# Side-chain edits in a minibinder against HndA

The target was HndA, a subunit of an NADP-reducing hydrogenase, and the sequence used may represent one domain of it. The site combined a helical surface with neighbouring loops, and the binder was a 65-residue design with two helices.

Target sequence: MAKKILTEENFQKLQKVIDANKGKSGALMPVLQEGQKIFGCLPLEVQKKISEEMDIPLSEVYGVVTFYSQFSLEPKGDYVIGVCLGTACYVKGAQAIIDKISEITHIKPGQNSSDGKFTLVATRCIGACGLAPVLTVNEDVYGRLKVEDVPGIIEKY

Starting binder: SNDKIERLEYLQEKIELFEEIIRQFRQNIRRNAGSLFKVAMYRMMIRKVKAQIREHRRMMREILA

In silico complex, binder last:
């Protein structure tokens, strides 16, 4: 997954941004912001390149990237599985739905699967509380879920 | 296959970069030993990086299974 974005073209774009900002006070933040736009995320490989070119310790770059919510370390998986944890979904057993998804995909909320296929997120109310418990896969919405429904839904993807 | 080998190498390279980040945070702890706040901050950062290493090792185990 991350190798699709770690292209010669994208690193050339990054290098131009680095060159335009190197030596300026406070240059790290603009470089990280443009890097996020170029790659969609800031994987460690990109951070290492920035660290080396700007002569900033990798731990410092990592600290900045992880401090600000506008930056992400990983691209999302091909399919983003969202489980609503709004009050209605929680009361109707959304945790059991999350647990079943984790059992099948081997990932916890906030993680990506090892094959890059899935990202699991716990989301806030999506405005479909009448359908609780609700699960989404990208734009696909599945409501009134029972735990036994989950394997069949995941298998579609 | 070559896909599995490439994925494993990618994950191992990430672990090595995370280990370097931990080494740098440990150095920062030594440099800032007089500040309880900074030491606590760097220790928290190390715990988070260790969690990333564990996650990457889990992914490697799944590929090998």
């Amino acid at each position: 997954m991350a190798k699709k974005i770690l292209t010669e073209e994208n690193f050339q774009k990054l290098q131009k941004v680095i060159d335009a900002n190197k030596g300026k006070s406070g240059a790290l933040m603009p470089v990280l912001q443009e890097g996020q736009k170029i790659f969609g995320c800031l994987p460690l490989e990109v951070q290492k390149k920035i660290s080396e070119e700007m002569d900033i310790p990798l731990s410092e770059v990592y600290g900045v990237v992880t401090f600000y919510s506008q930056f992400s370390l990983e691209p999302k998986g091909d399919y983003v599985i969202g489980v609503c944890l709004g009050t209605a979904c929680y009361v109707k057993g959304a945790q059991a739905i999350i647990d079943k998804i984790s059992e099948i995909t081997h990932i916890k909320p906030g993680q990506n699967s090892s094959d890059g296929k899935f990202t699991l997120v716990a989301t806030r109310c999506i405005g479909a509380c009448g359908l609780a418990p609700v699960l989404t896969v990208n734009e696909d919405v599945y409501g009134r879920l029972k735990v036994e429904d989950v394997p069949g839904i995941i298998e579609k993807y | 296959s070559n896909d599995k080998i490439e994925r494993l190498e990618y994950l191992q390279e990430k672990i090595e970069l995370f280990e370097e980040i931990i080494r740098q945070f440990r150095q920062n702890i030594r440099r800032n030993a007089g500040s309880l706040f900074k030491v606590a901050m760097y220790r928290m950062m190390i715990r988070k990086v260790k969690a990333q290493i564990r996650e990457h090792r889990r992914m490697m185990r799944e590929i090998l299974a």

Structures and effects on binding were all predictions from computed interfaces, with nothing measured.

At the start, L17, F18, I21 and F25 on the binder's first helix covered a patch formed by target L44, K48, L58, S59 and Y62. The second helix also touched target Y62 and reached the loop around H106 and S114. Each mutant was compared with the incumbent, the best design up to that point.

## 1. I21M

With I21M, predicted affinity fell sharply. Binder I21 had sat against target L58, S59 and Y62, and the mutant could not be placed reliably. The longer, more flexible methionine may have fitted poorly in a space suited to a compact, branched side chain.

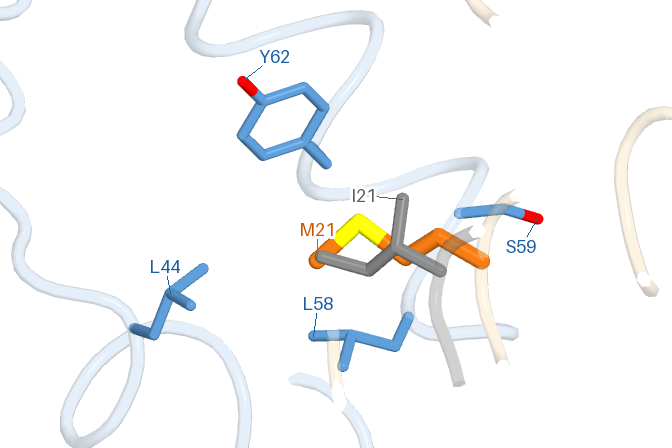
I21M beside target L44, L58, S59 and Y62, with the old side chain gray, the new one orange and target residues blue. Dashes in these pictures mark polar contacts in a single prediction; the text goes by what most predictions agree on, which may be fewer bonds.

## 2. E6R + K14F

E6R + K14F made the modelled interaction much weaker. Binder E6 had grazed target K3, while K14 had formed a salt bridge with target E74. Charge repulsion near K3 or a poorly fitting phenylalanine could have contributed, but no dependable complex emerged and the edits were not separated.

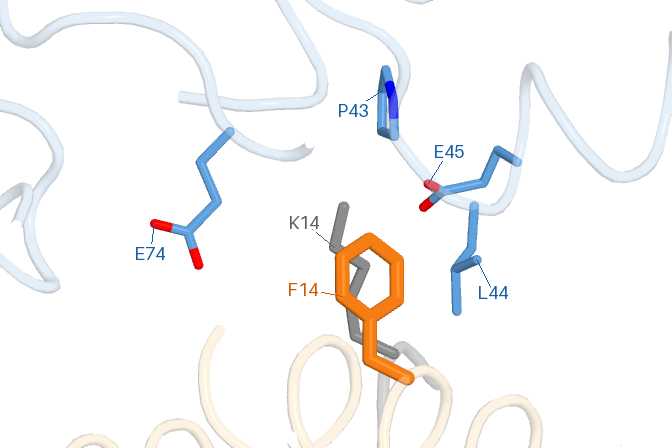
K14F with target P43, L44, E45 and E74.

## 3. F18V

Predicted affinity was far lower for F18V. The binder's ring had rested on target L44 and Y62, and the valine mutant had no convincing docked position. With the rest of the starting sequence unchanged, the smaller side chain probably left too much of that patch uncovered.

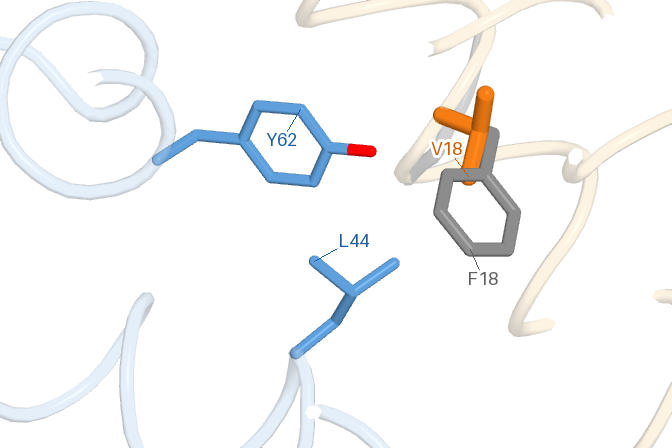
F18V near target L44 and Y62.

## 4. K14N + F18V

K14N + F18V left predicted affinity about the same, so the starting design remained the incumbent. Binder N14 lay against target L44 in place of the lysine's salt bridge to E74, and V18 hardly reached L44. Since F18V alone had fared badly, K14N evidently compensated, perhaps by supplying another contact with L44.

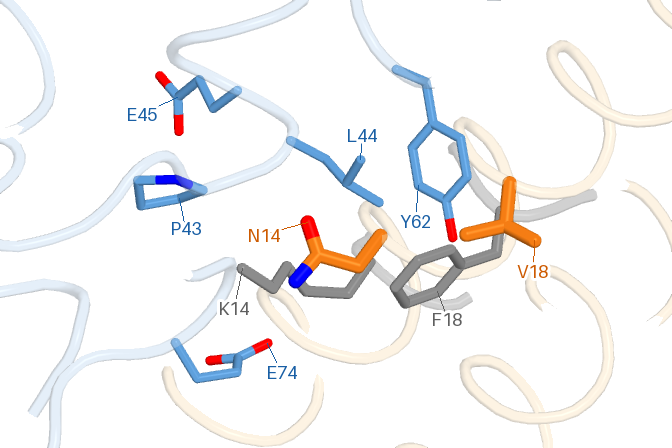
K14N + F18V among target L44, E45, Y62 and E74.

## 5. K14W

Computed binding held steady with K14W. The tryptophan spread over target P43, L44, E45 and L73 and hydrogen-bonded to E45. Those gains may have been offset by losing the salt bridge to target E74, along with the contacts of binder Y10 and M45 with target K3 and Y62, respectively.

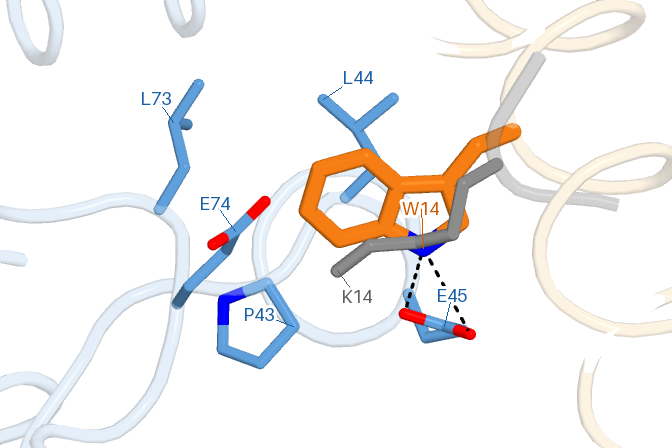
K14W with target P43, L44, E45, L73 and E74.

## 6. I21T

I21T caused a large decrease in predicted affinity. No trustworthy placement remained to compare with isoleucine's packing against target L58, S59 and Y62. Threonine kept the branching but was smaller and carried a hydroxyl, which was probably costly to bury there.

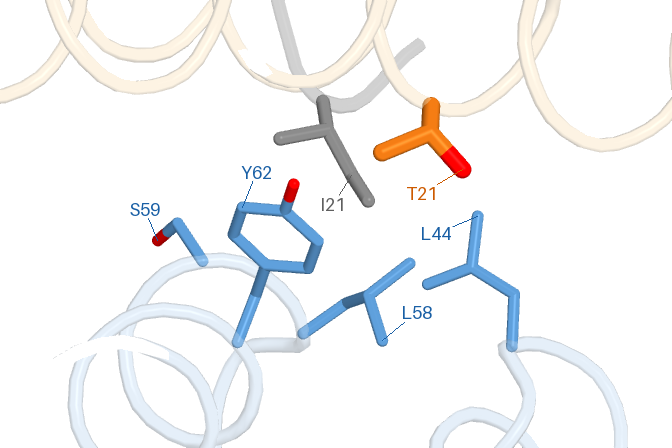
I21T among target L44, L58, S59 and Y62.

## 7. F25Y

Predicted affinity rose with F25Y, and this mutant became the incumbent. Phenylalanine had leaned on target S59 and Y62, whereas tyrosine stayed against S59 and hydrogen-bonded to its backbone. The hydroxyl plausibly suited this polar part of the site better than a bare ring.

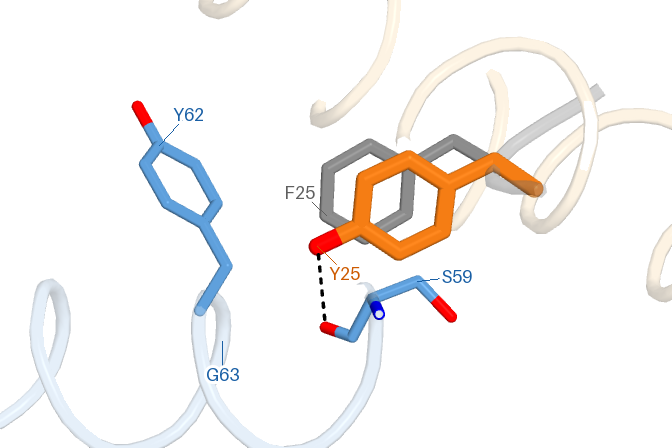
F25Y beside target S59, Y62 and G63.

## 8. E6K + L17F

Computed binding went down with E6K + L17F. Binder K6 gave up the salt bridge that E6 made with target K3 in the incumbent. F17 added target L58 and Y62 to leucine's contacts with L44 and K48, but binder F18 lost target L44, and binder Y25 lost its backbone hydrogen bond. Either the charge reversal or crowding by the new ring could have been responsible.

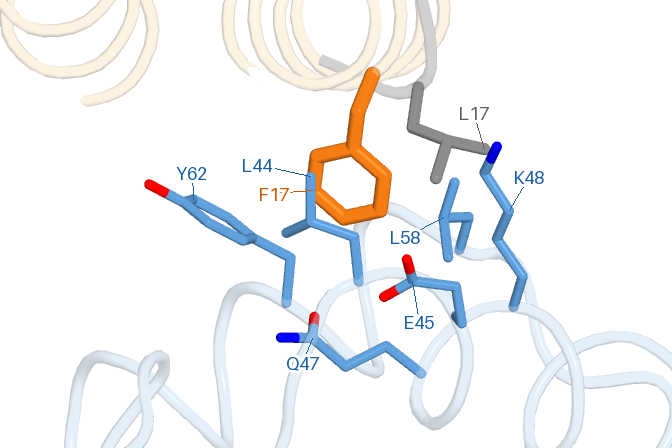
L17F with target L44, K48, L58 and Y62.

## 9. K14N

K14N strengthened the modelled interaction and joined F25Y in the incumbent. The lysine's salt bridges with target E45 and E74 gave way to asparagine packing against L44. Binder L17 also reached target L58, and binder E62 gained a hydrogen bond to target S114. A short, neutral residue may have let the helices settle more favorably, even though the salt bridge between binder E6 and target K3 also disappeared.

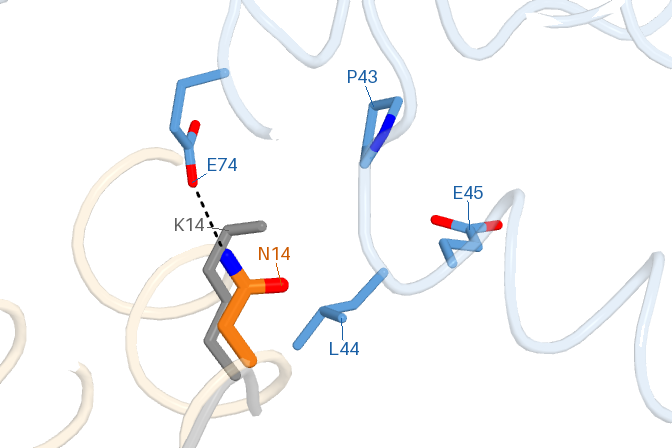
K14N near target P43, L44, E45 and E74.

## 10. I21V

I21V made little difference to predicted affinity and was not kept. Valine touched the same target residues as isoleucine: L58, S59 and Y62. Set beside methionine and threonine, it suggested a preference for compact, branched, nonpolar side chains, although those two had been tested in an earlier incumbent.

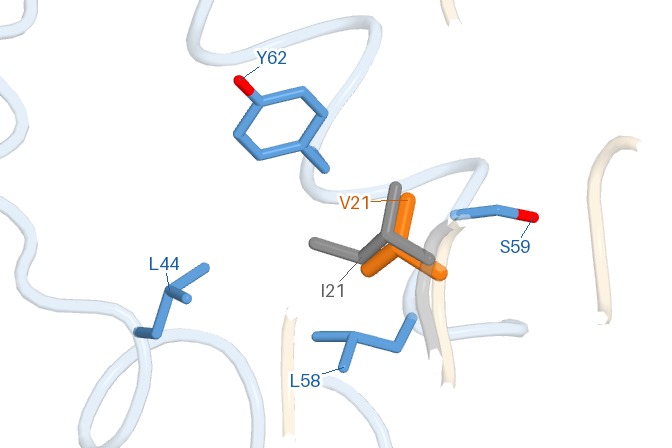
I21V beside target L44, L58, S59 and Y62.

## 11. M45K + Q52R

The modelled interaction was about as strong with M45K + Q52R, and the incumbent stayed. Binder K45 lost methionine's contact with target Y62, while R52 hydrogen-bonded to Y62 and lay against L73, both of which glutamine had only brushed. Binder Y25 also lost its bond to the target S59 backbone, so gains and losses may have cancelled.

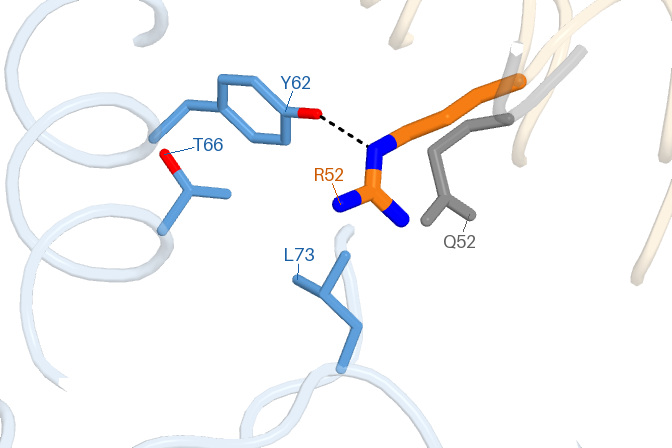
Q52R with target Y62, T66 and L73.

## 12. N28D

N28D left computed binding essentially unchanged. Asparagine and aspartate both made only glancing contact with target S59, so the added charge probably sat too far out to matter.

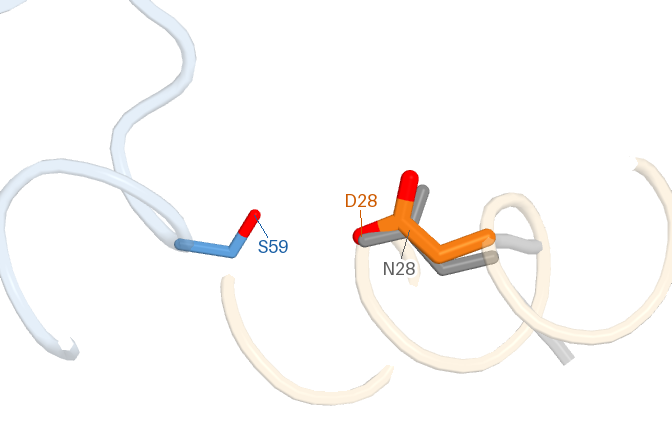
N28D near target S59.

## 13. Y25E + Q52V

For Y25E + Q52V, predicted affinity stayed level. Glutamate still lay against target S59 and hydrogen-bonded to it, though no longer to its backbone, and binder position 52 remained marginal to the interface. This fitted the idea that a polar partner for S59 mattered more than an aromatic ring.

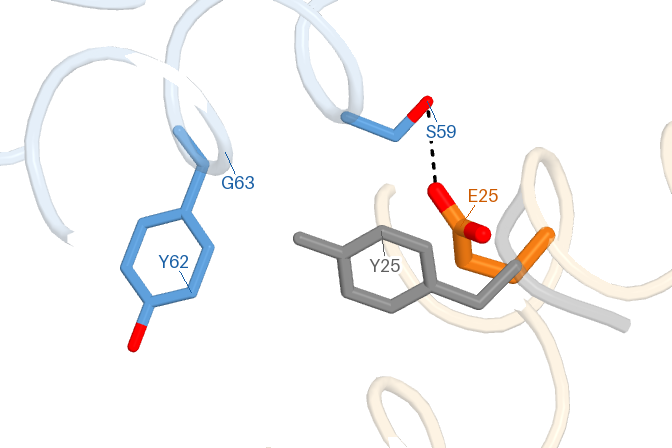
Y25E with target S59, Y62 and G63.

## 14. M59S

Computed binding scarcely moved with M59S. The binder's serine touched target S114 just as methionine had, suggesting that this loop contact did not need a long hydrophobic side chain.

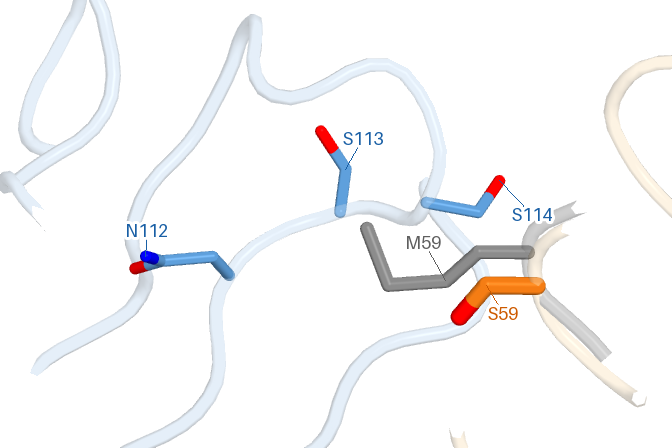
M59S beside target N112, S113 and S114.

## 15. R58Y + I63S

R58Y + I63S brought no clear change in predicted affinity. Binder Y58 had no lasting contact to replace arginine's hydrogen bond to the target H106 backbone, and position 63 still only skimmed target S114. The lost bond was perhaps dispensable, or balanced by the return of binder E6's salt bridge with target K3.

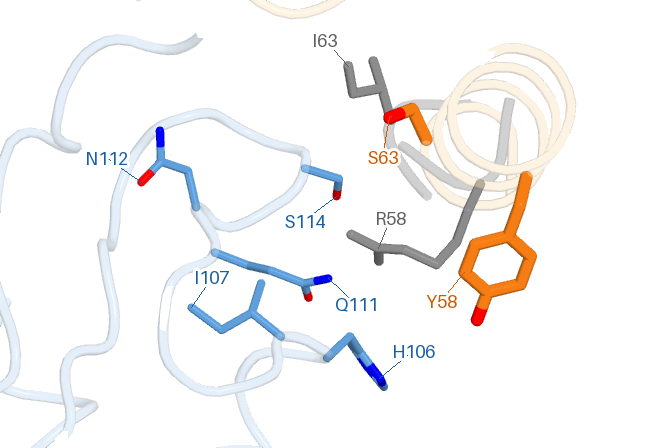
R58Y + I63S near target H106, Q111 and S114.

## 16. F18Y

With F18Y, the modelled interaction kept roughly the same strength. Tyrosine preserved the ring's packing against target L44 and Y62, and its hydroxyl gained no evident partner.

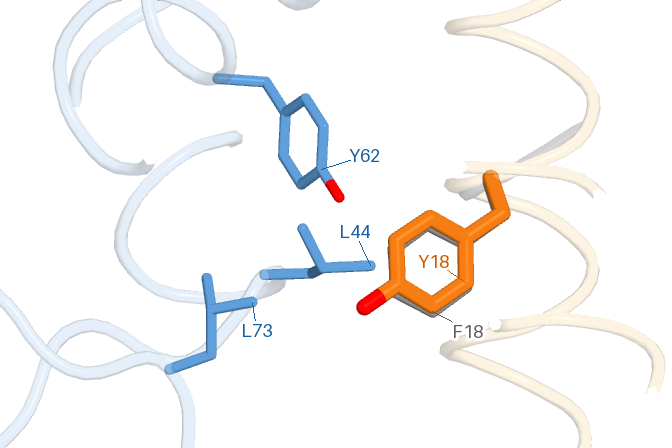
F18Y among target L44, Y62 and L73.

## 17. Q24D

Predicted affinity was much the same for Q24D, so the incumbent still carried only K14N + F25Y. Aspartate lost glutamine's hydrogen bonds to the backbone of target L58 and S59, but kept the packing and side-chain hydrogen bond with S59. That may have sufficed, possibly helped by binder E20 coming against target L58.

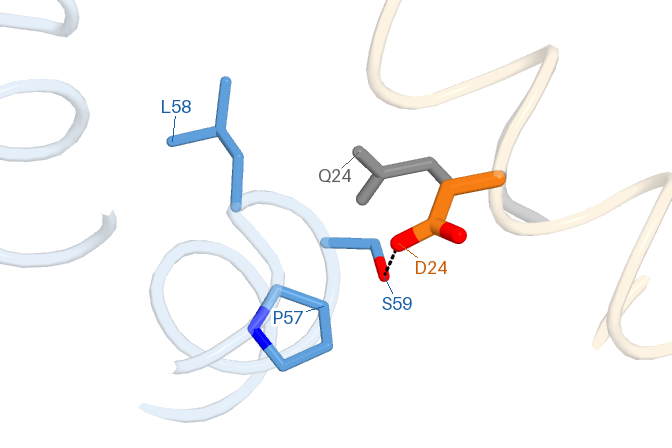
Q24D with target P57, L58 and S59.

## 18. D3P + E13R

Predicted affinity increased with D3P + E13R, and both edits were kept. Binder E13 had put a negative charge near target E45, and arginine turned that encounter into a salt bridge. Binder position 3 made no persistent target contact before or after, although nearby R7 gained contacts with target S113 and G116, and binder E6 paired with target K3 again. The charge reversal was the more direct explanation, but an effect of proline on the start of the helix could not be excluded.

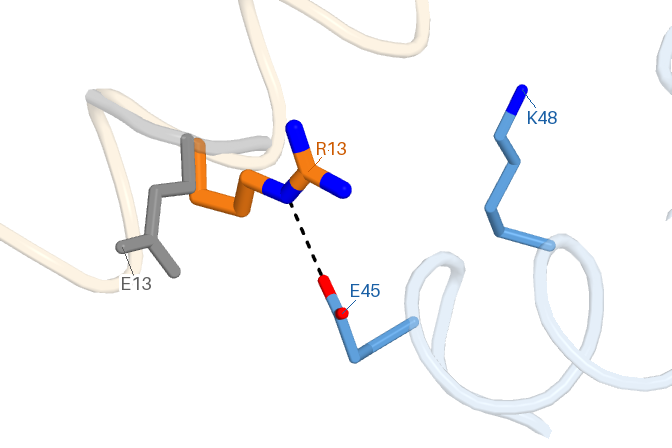
E13R beside target E45 and K48.

## The final design and what the predictions favored

The best design carried D3P + E13R + K14N + F25Y, and its predicted affinity was far higher than that of the start.

Final binder: SNPKIERLEYLQRNIELFEEIIRQYRQNIRRNAGSLFKVAMYRMMIRKVKAQIREHRRMMREILA

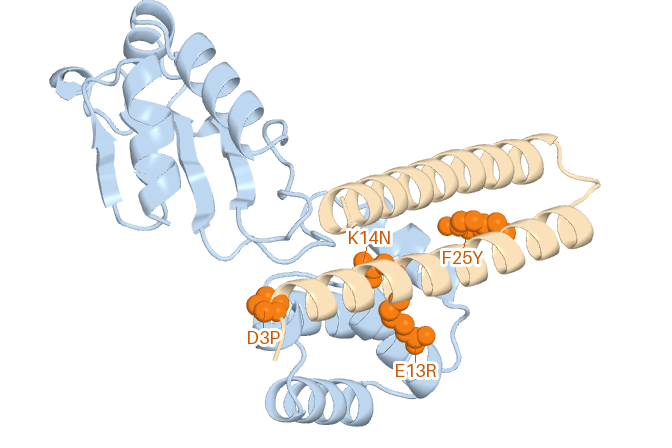
The whole final complex, with the target pale blue, the binder pale orange and side chains that differ from the start as orange spheres.

The predictions favored a nonpolar core at binder positions 17, 18 and 21, covering target L44, L58 and Y62. Position 21 accepted isoleucine or valine, whereas methionine and threonine were strongly disfavored. Position 18 accepted phenylalanine or tyrosine, with valine tolerated only alongside K14N. Leucine remained the safer choice at 17, although phenylalanine was tested only in a pair.

Around that core, the models favored hydrogen-bonding side chains at binder positions 24 and 25, facing target S59, and a small asparagine at 14, against target L44. Large aromatics at 14 brought no gain. Paired edits tentatively supported a positive residue at binder position 13, opposite target E45, and avoiding one at position 6, near target K3. The second helix tolerated every edit tried without improving. Overall, the predictions favored a first helix with a closely fitting hydrophobic centre, bordered by polar groups and charges matched to the target.